The target is a pyridoxamine 5'-phosphate oxidase family protein from Actinomycetes. Its site brings together helices, strands and loops, and mixes aromatic, aliphatic and positively charged side chains.

Target sequence: MTSPPFDIDAFLGRPLTARVATDGPTVRPVWFLWEEGAFWILTGPWTKLFHRVSAEPRLALVVDVCDIDTGLVRQVIARGRAELVPFDVARGRRKLVRYLGPDESRWDARFVHYLRDDPQARGTVWLRLTPSSLTAHDLSYAVLEDAESTPTLLNLNG

Starting minibinder, 78 residues: MMTIAEMLKSDDKLDEIMDEVVKNAEDDATPQQLFEAFLEAVKEASGGEEPTEEQIEALREFAIRYFMRAVLNGQSVV

Backbone model:
Amino acid sequence: MTSPPFDIDAFLGRPLTARVATDGPTVRPVWFLWEEGAFWILTGPWTKLFHRVSAEPRLALVVDVCDIDTGLVRQVIARGRAELVPFDVARGRRKLVRYLGPDESRWDARFVHYLRDDPQARGTVWLRLTPSSLTAHDLSYAVLEDAESTPTLLNLNG
Amino acid sequence: MMTIAEMLKSDDKLDEIMDEVVKNAEDDATPQQLFEAFLEAVKEASGGEEPTEEQIEALREFAIRYFMRAVLNGQSVV
């Protein structure tokens, strides 16, 4: 067993989007929370994601970064079966804090709708993905500096 | 049969209708296509009643609120 190429928990703790692939092929971007060794994705009957995983629970998920300024390239790829579990308001709030920051007074009120109403009456649930497969790739490359062309070596007068 | 006017007073019924539309929609359906299917489903659920222009606008406002739930979770509408 090799060590992972980077701290996966730290990487998945960032407010990145995931791309979730379901039977089809279909793929959708989602917000997520990585807790308790699982991805937690808020969903419900108002999404195609909910209906797709209800019909076929196998899915794959990718979270990645690619920063051409630094050459940073990291990927986490997960596979497994979706489980639909009852909504947990506390977990929902933690997800919003991660994407919107800790100052709830700055949140657009539309984001807090499902935290204040009875979201289970509307069919809101967590999609929980406990990975049967979780792989990480660090594909970062060196960004070469410009040749010493240096405006800072101004040898000219005027 | 519930009338369109009665449906507009009950968001639960409109949610049920739209959930079924979303369930049955093609994966590449646009929000406009979903709204058009929703209007047809409302008409069918009301026994064939045609909505007035004011009722169409109210149903449009409902549909926008409905679609915003997905958007506010970082998902596309479809």

All structures and binding effects here are computed, and none has been measured. Every mutation is in the binder, and each mutant is built from and compared with the current lead, initially the starting design.

## Mutant 1: positions 23 and 73

What do K23→Y in helix 2 and N73→R in helix 4 do together?

Prediction: The mutant underperforms in silico and is dropped. Neither it nor the starting design can be placed reliably on the target, so contacts cannot explain the difference.

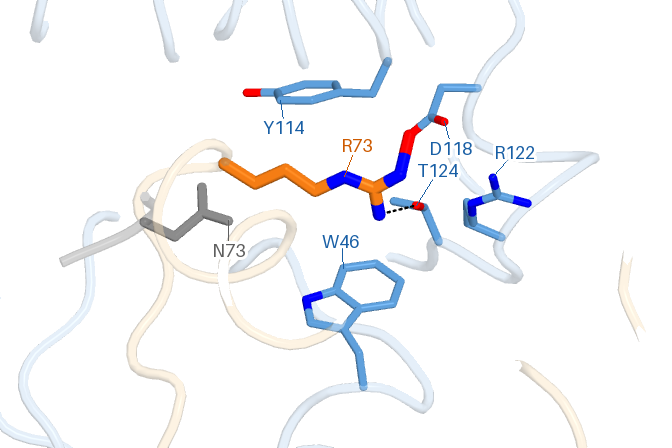
N73→R near target W46, Y114 and R122, with the old binder overlaid on the new pose (old side chain gray, new orange, target residues blue). Only one of the repeated predictions is pictured each time, with dashes for its possible hydrogen bonds; the text follows the consensus of the predictions, so the two can differ.

## Mutant 2: positions 19 and 27

What follows from D19→E in helix 2 and D27→T in a loop?

Prediction: The predicted effect is negative, and the starting design stays. One acid lengthens and another disappears, but both poses are too uncertain to interpret.

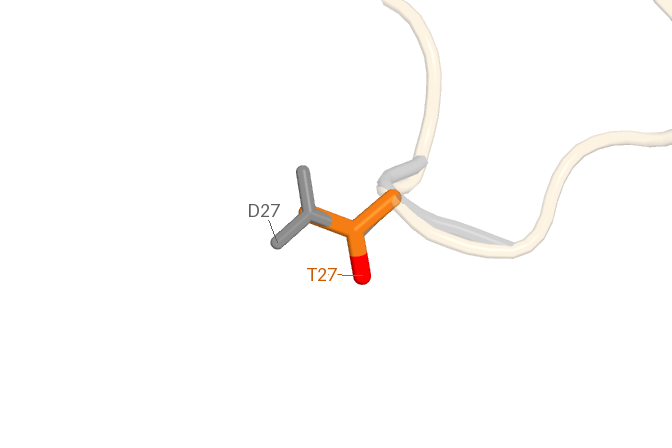
D27→T, with the old binder overlaid on the new pose and no target residue near enough to draw.

## Mutant 3: two tyrosines

How do R69→Y and N73→Y, both in helix 4, fare?

Prediction: This mutant is predicted to bind more weakly and is set aside. With two added aromatic rings the binder still lacks a dependable placement, leaving the cause unclear.

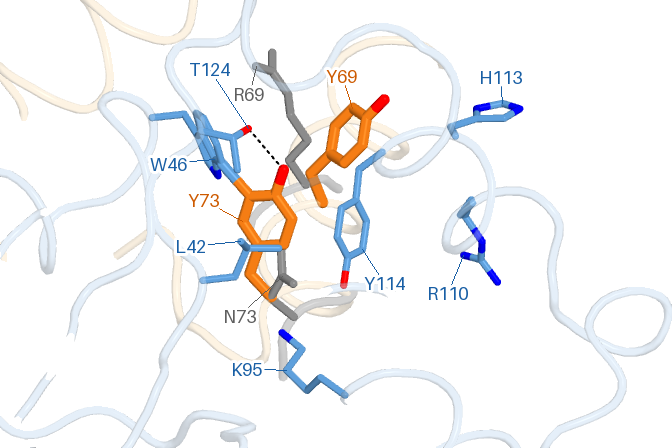
R69→Y and N73→Y among target L42, W46, K95, R110 and Y114.

## Mutant 4: one extra carbon

Does V77→I, in the binder's tail loop, make a difference?

Prediction: The modelled interface improves, and this becomes the current lead. A credible pose emerges, with a hydrogen bond between the backbones of binder I77 and target K48. Valine has the same backbone, so isoleucine probably acts indirectly, its extra bulk helping to seat the tail.

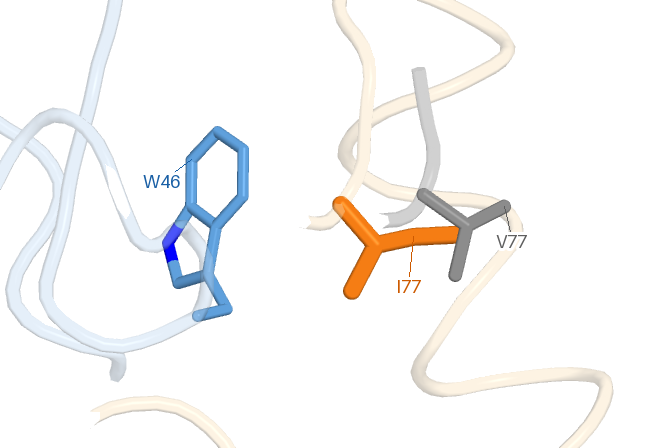
V77→I beside target W46.

## Mutant 5: charges on helix 2

What happens when D19→I accompanies K23→E?

Prediction: The pair is predicted to diminish binding sharply and is discarded. In the current lead, D19 rests against target P45, while K23 lies against target H51 and has a backbone hydrogen bond to target K48. The mutant has no reliable pose, which could reflect the lost polarity, the reversed charge or both.

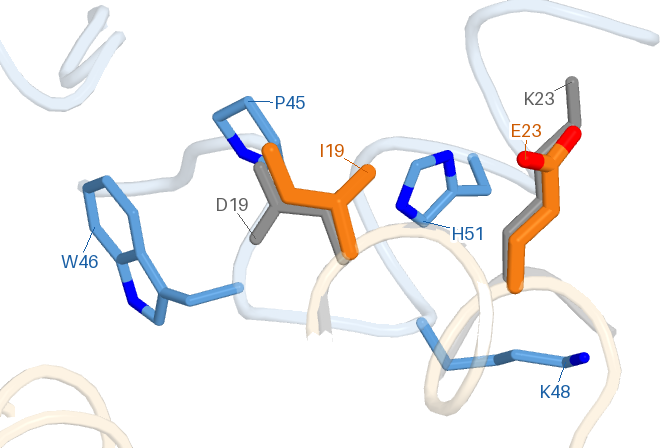
D19→I and K23→E with target P45, W46, K48 and H51.

## Mutant 6: position 23 alone

What is the effect of K23→N in helix 2?

Prediction: Weaker binding is predicted, so K23 stays. The pose becomes uncertain, perhaps because asparagine is too short to reproduce lysine's contact with target H51.

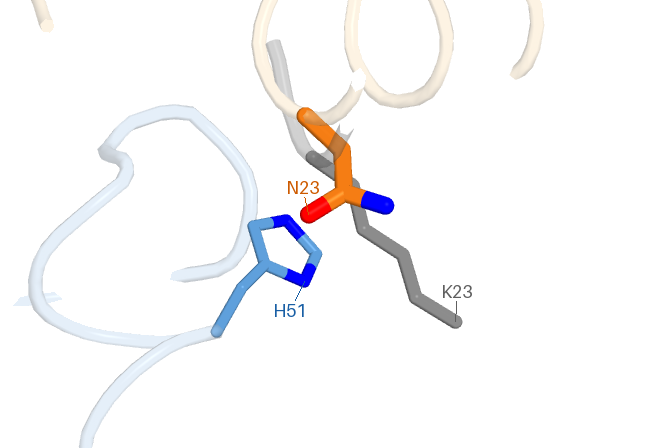
K23→N beside target H51.

## Mutant 7: a ring in the tail

How does the design respond to I77→F?

Prediction: The modelled interface deteriorates, and I77 is retained. The pose that held its backbone against target K48 is no longer well defined. A rigid ring may fit here less easily than a branched aliphatic chain.

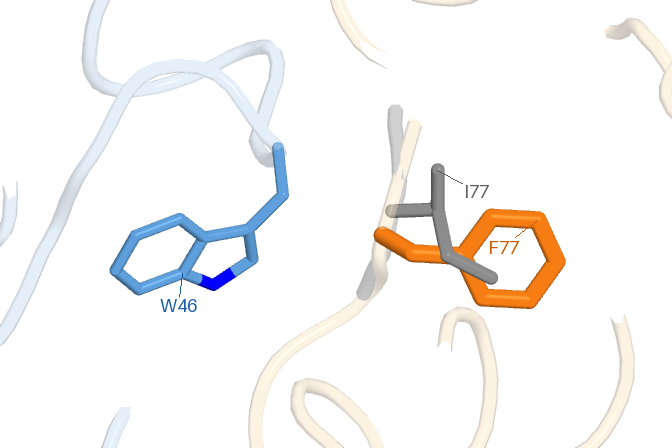
I77→F beside target W46.

## Mutant 8: acid to amide

What does D19→N do in helix 2?

Prediction: It is predicted to boost binding and joins the current lead. Asparagine keeps aspartate's contact with target P45. Binder D27 gains a salt bridge to target R28, while binder D15 loses contact with target R122 and binder I77 loses its backbone bond to target K48. Removing the charge may let the binder settle differently.

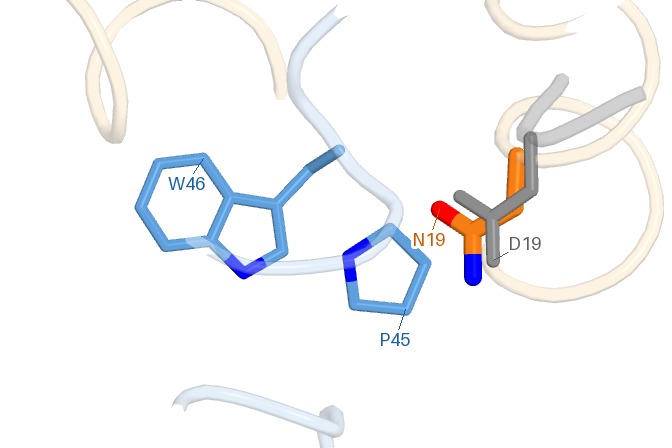
D19→N near target P45 and W46.

## Mutant 9: two loop positions

How do A25→D and I77→W perform together?

Prediction: They underperform in silico, and neither is kept. Position 25 retains its backbone bond to target K48, and position 77 trades a faint contact with target W46 for one with K48. Salt bridges form from binder D12 and D27 to target R122 and K48 respectively, but binder K23 loses its backbone bond to K48. Added salt bridges do not guarantee a better design.

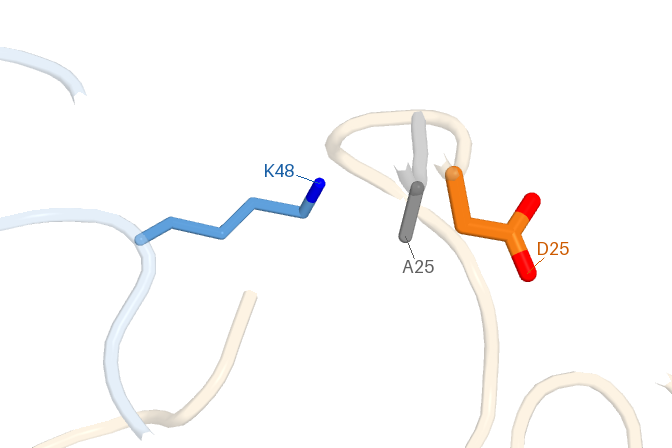
A25→D beside target K48.

## Mutant 10: shorter side chains

What comes of M68→A in helix 4 with Q75→S in the tail?

Prediction: The predicted effect is positive, and both are carried forward. Position 68 only grazes target R110 either way. Position 75 stays against target V30, but its hydrogen bond moves from the backbone of target L42 to that of P29. Binder V71 now meets target R110 and F111, and binder L72 exchanges its R110 contact for a backbone bond to target K95. Smaller residues may let helix 4 sit better, though neither mutation is isolated.

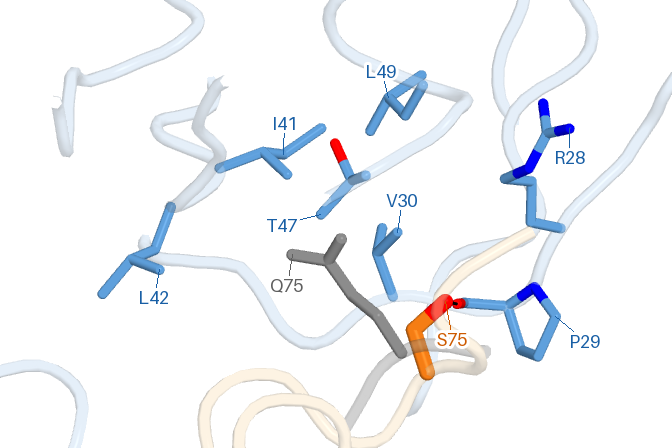
Q75→S among target R28, P29, V30, I41 and L42.

## Mutant 11: positions 69 and 77

What if R69→V in helix 4 is paired with I77→F in the tail?

Prediction: The modelled interface deteriorates greatly, and the current lead stands. Binder R69 and I77 both lay against target W46, with I77 again bonded to the target K48 backbone. The mutant cannot be placed with confidence. I77→F was unfavorable alone earlier, so valine's share is unknown.

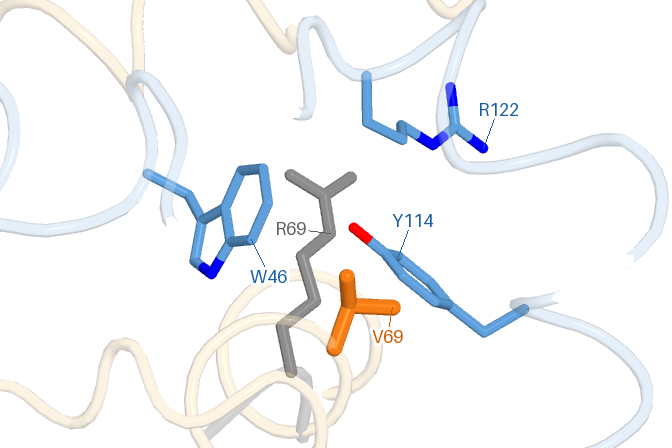
R69→V near target W46, Y114 and R122, with the mutant overlaid on the earlier pose.

## Mutant 12: isoleucine and proline

How do V22→I in helix 2 and S76→P in the tail affect the design?

Prediction: The mutant is predicted to bind more tightly and becomes the current lead. Where valine contacted only target T47, isoleucine also reaches W46 and K48. Serine had no lasting partner, whereas proline sits against target P29 and may stiffen the tail. Either mutation could contribute.

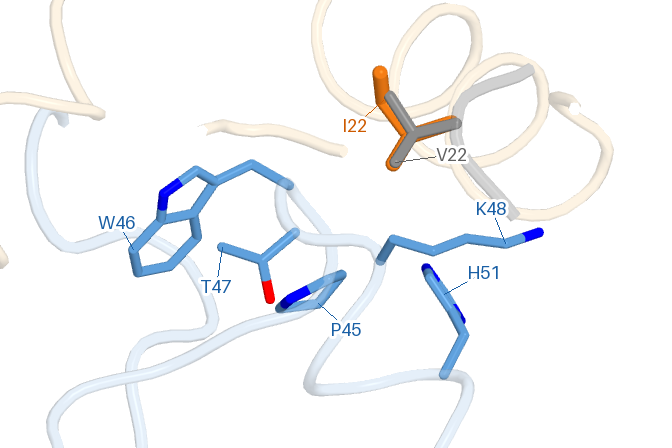
V22→I near target W46, T47 and K48.

## Mutant 13: positions 26 and 64

What results from E26→S in a loop and I64→E in helix 4?

Prediction: This mutant outperforms the current lead in silico and replaces it. Neither position touches the target consistently, before or after, so direct contacts do not explain the gain.

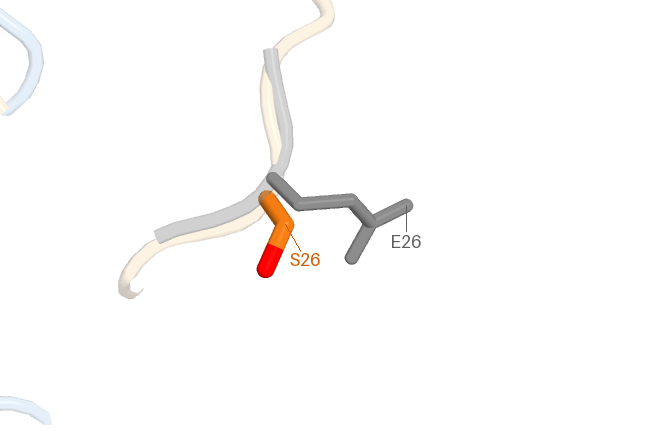
E26→S, with no target residue near enough to draw.

## Mutant 14: position 22 alone

What does I22→A do in helix 2?

Prediction: Much weaker binding is predicted, and I22 stays. Isoleucine nestles against target W46 and T47, whereas alanine merely brushes W46 and K48. A new salt bridge from binder D27 to target K48 does not compensate, suggesting that nonpolar bulk matters here.

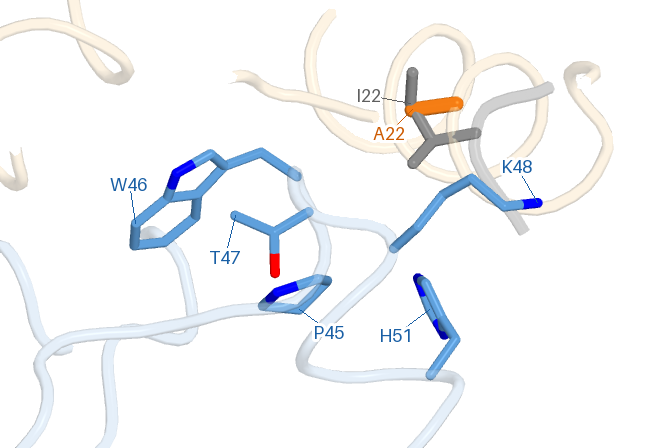
I22→A near target W46, T47 and K48.

## Mutant 15: two neutral replacements

How does the binder fare with D27→T in a loop and R69→L in helix 4?

Prediction: The predicted effect is strongly negative, so both are rejected. Binder D27 contacted target T26 and formed salt bridges with R28 and R52, which threonine cannot do. Binder R69 leaned on target W46. The pose is now unreliable, and either loss could be responsible.

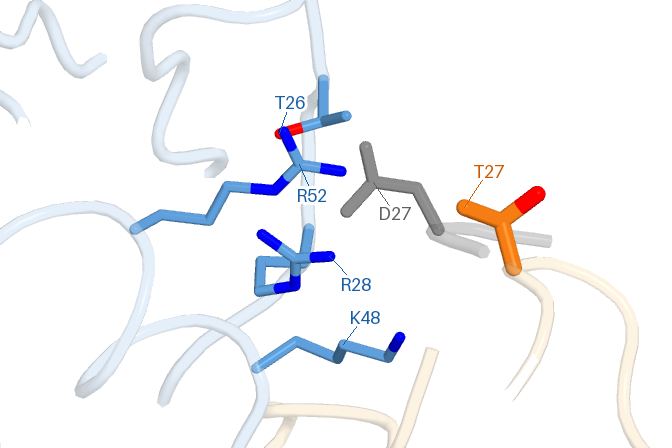
D27→T among target T26, R28, K48 and R52.

## Mutant 16: positions 19 and 71

What happens with N19→D in helix 2 and V71→A in helix 4?

Prediction: The mutant underperforms badly in silico and is dropped. Aspartate keeps the target P45 contact and adds a salt bridge to R122, but alanine loses valine's contacts with target R110 and F111. Hydrogen bonds also vanish from binder N73 to target W31 and K95, and from binder S75 to target P29. V71 may brace this region, although aspartate at 19 also trailed asparagine earlier.

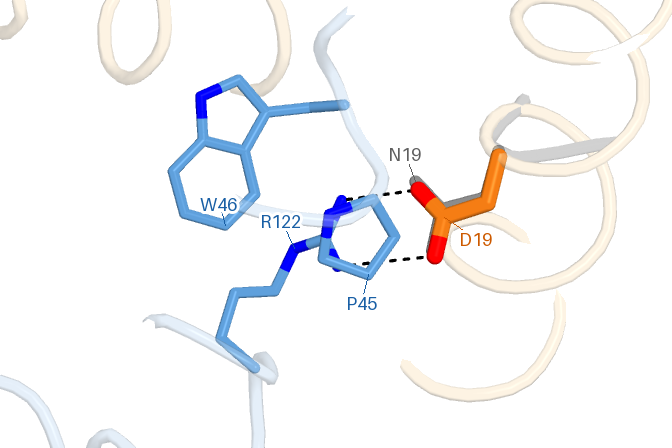
N19→D near target P45, W46 and R122.

## Mutant 17: positions 11 and 69

What follows from D11→E in helix 2 with R69→Y in helix 4?

Prediction: The pair is predicted to diminish binding greatly and is not kept. Position 11 loses a marginal contact with target R122. Tyrosine removes the positive charge near R122 and contacts target Y114 as well as W46, but binder I77 leaves W46. The ring may displace the tail, though its effect is not isolated.

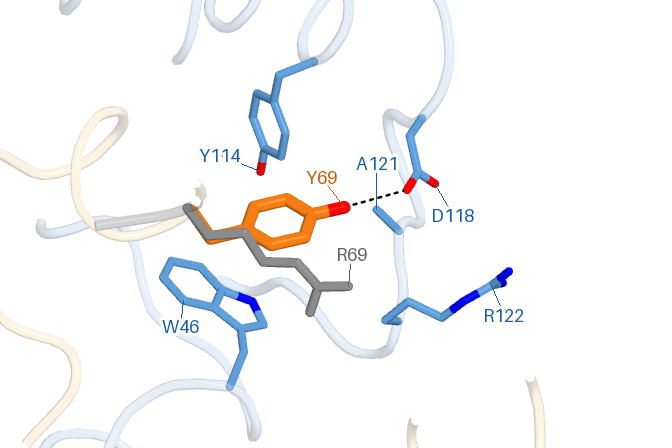
R69→Y among target W46, Y114 and R122.

## Mutant 18: moving an acid

What do the loop mutations A25→D and D27→Q do together?

Prediction: The modelled interface deteriorates severely, leaving the current lead unchanged. Binder D25 and D28 form salt bridges with target K48, but glutamine keeps none of D27's contacts with target T26, R28 and R52. Binder K23, S75 and I77 also lose contacts. Net charge is unchanged, so the acid's location appears to matter.

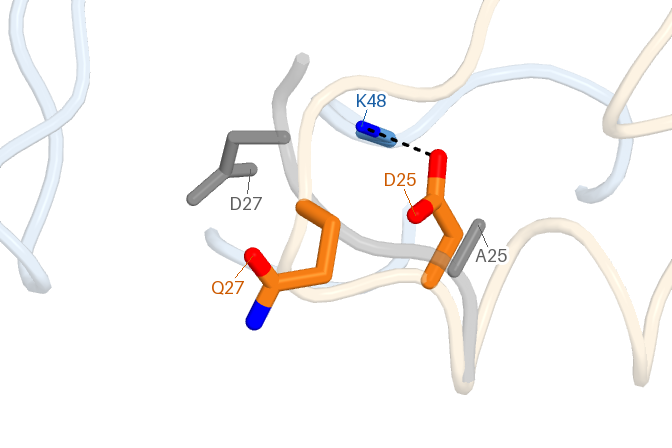
A25→D and D27→Q with target K48, the old binder overlaid on the new pose.

## Mutant 19: positions 24 and 72

How do N24→K in helix 2 and L72→F in helix 4 perform?

Prediction: The mutant is predicted to bind far more weakly and is discarded. Position 24 skims target K48 either way. Leucine fitted against target F111 and Y114 with a backbone bond to K95, while phenylalanine hardly reaches those rings and lacks the bond. Binder S75, P76 and I77 lose their packing too, suggesting that a poor fit unsettles the tail.

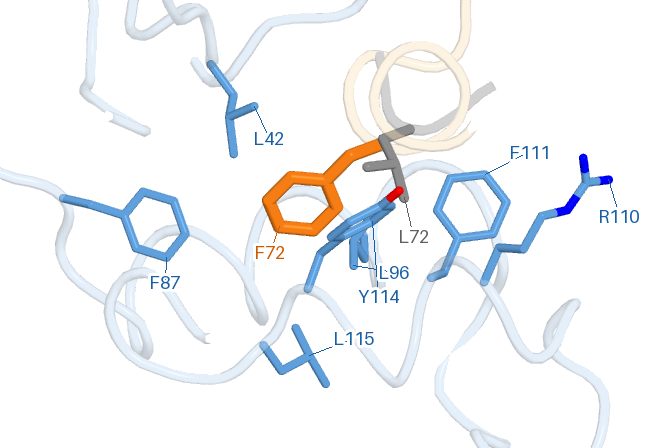
L72→F among target L42, L96, F111 and Y114.

## What the target wants

The best design overall is mutant 13, which far outperforms the start in silico and has a confidently modelled interface. It carries D19→N, V22→I, E26→S, I64→E, M68→A, Q75→S, S76→P and V77→I.

Final sequence: MMTIAEMLKSDDKLDEIMNEVIKNASDDATPQQLFEAFLEAVKEASGGEEPTEEQIEALREFAERYFARAVLNGSPIV

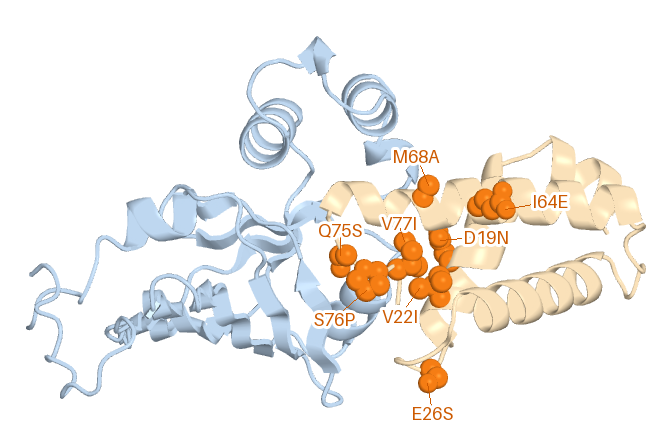
The final complex, with the target pale blue, the binder pale orange and side chains that differ from the start as orange spheres.

The predictions favor surrounding target W46 with binder I22, Y66, R69 and I77, and placing aliphatic V71 and L72 against target R110, F111 and Y114. In the tail, they favor compact S75 and P76 beside target V30 and P29.

Among polar residues, they favor a neutral amide at binder 19, a long lysine at 23 and an acid at 27 facing target R28 and R52. The final model also pairs binder D15 with target R122 and hydrogen bonds binder N73 to target W31, L42 and K95. Backbone bonds link binder K23, A25 and I77 to target K48.

The predictions argue against shrinking I22, shortening K23 or putting an aromatic ring at 77. Replacing D27, R69, V71 or L72 also looks costly, though that evidence comes from paired mutations. Above all, they favor preserving close packing and backbone hydrogen bonds over trading them for new salt bridges.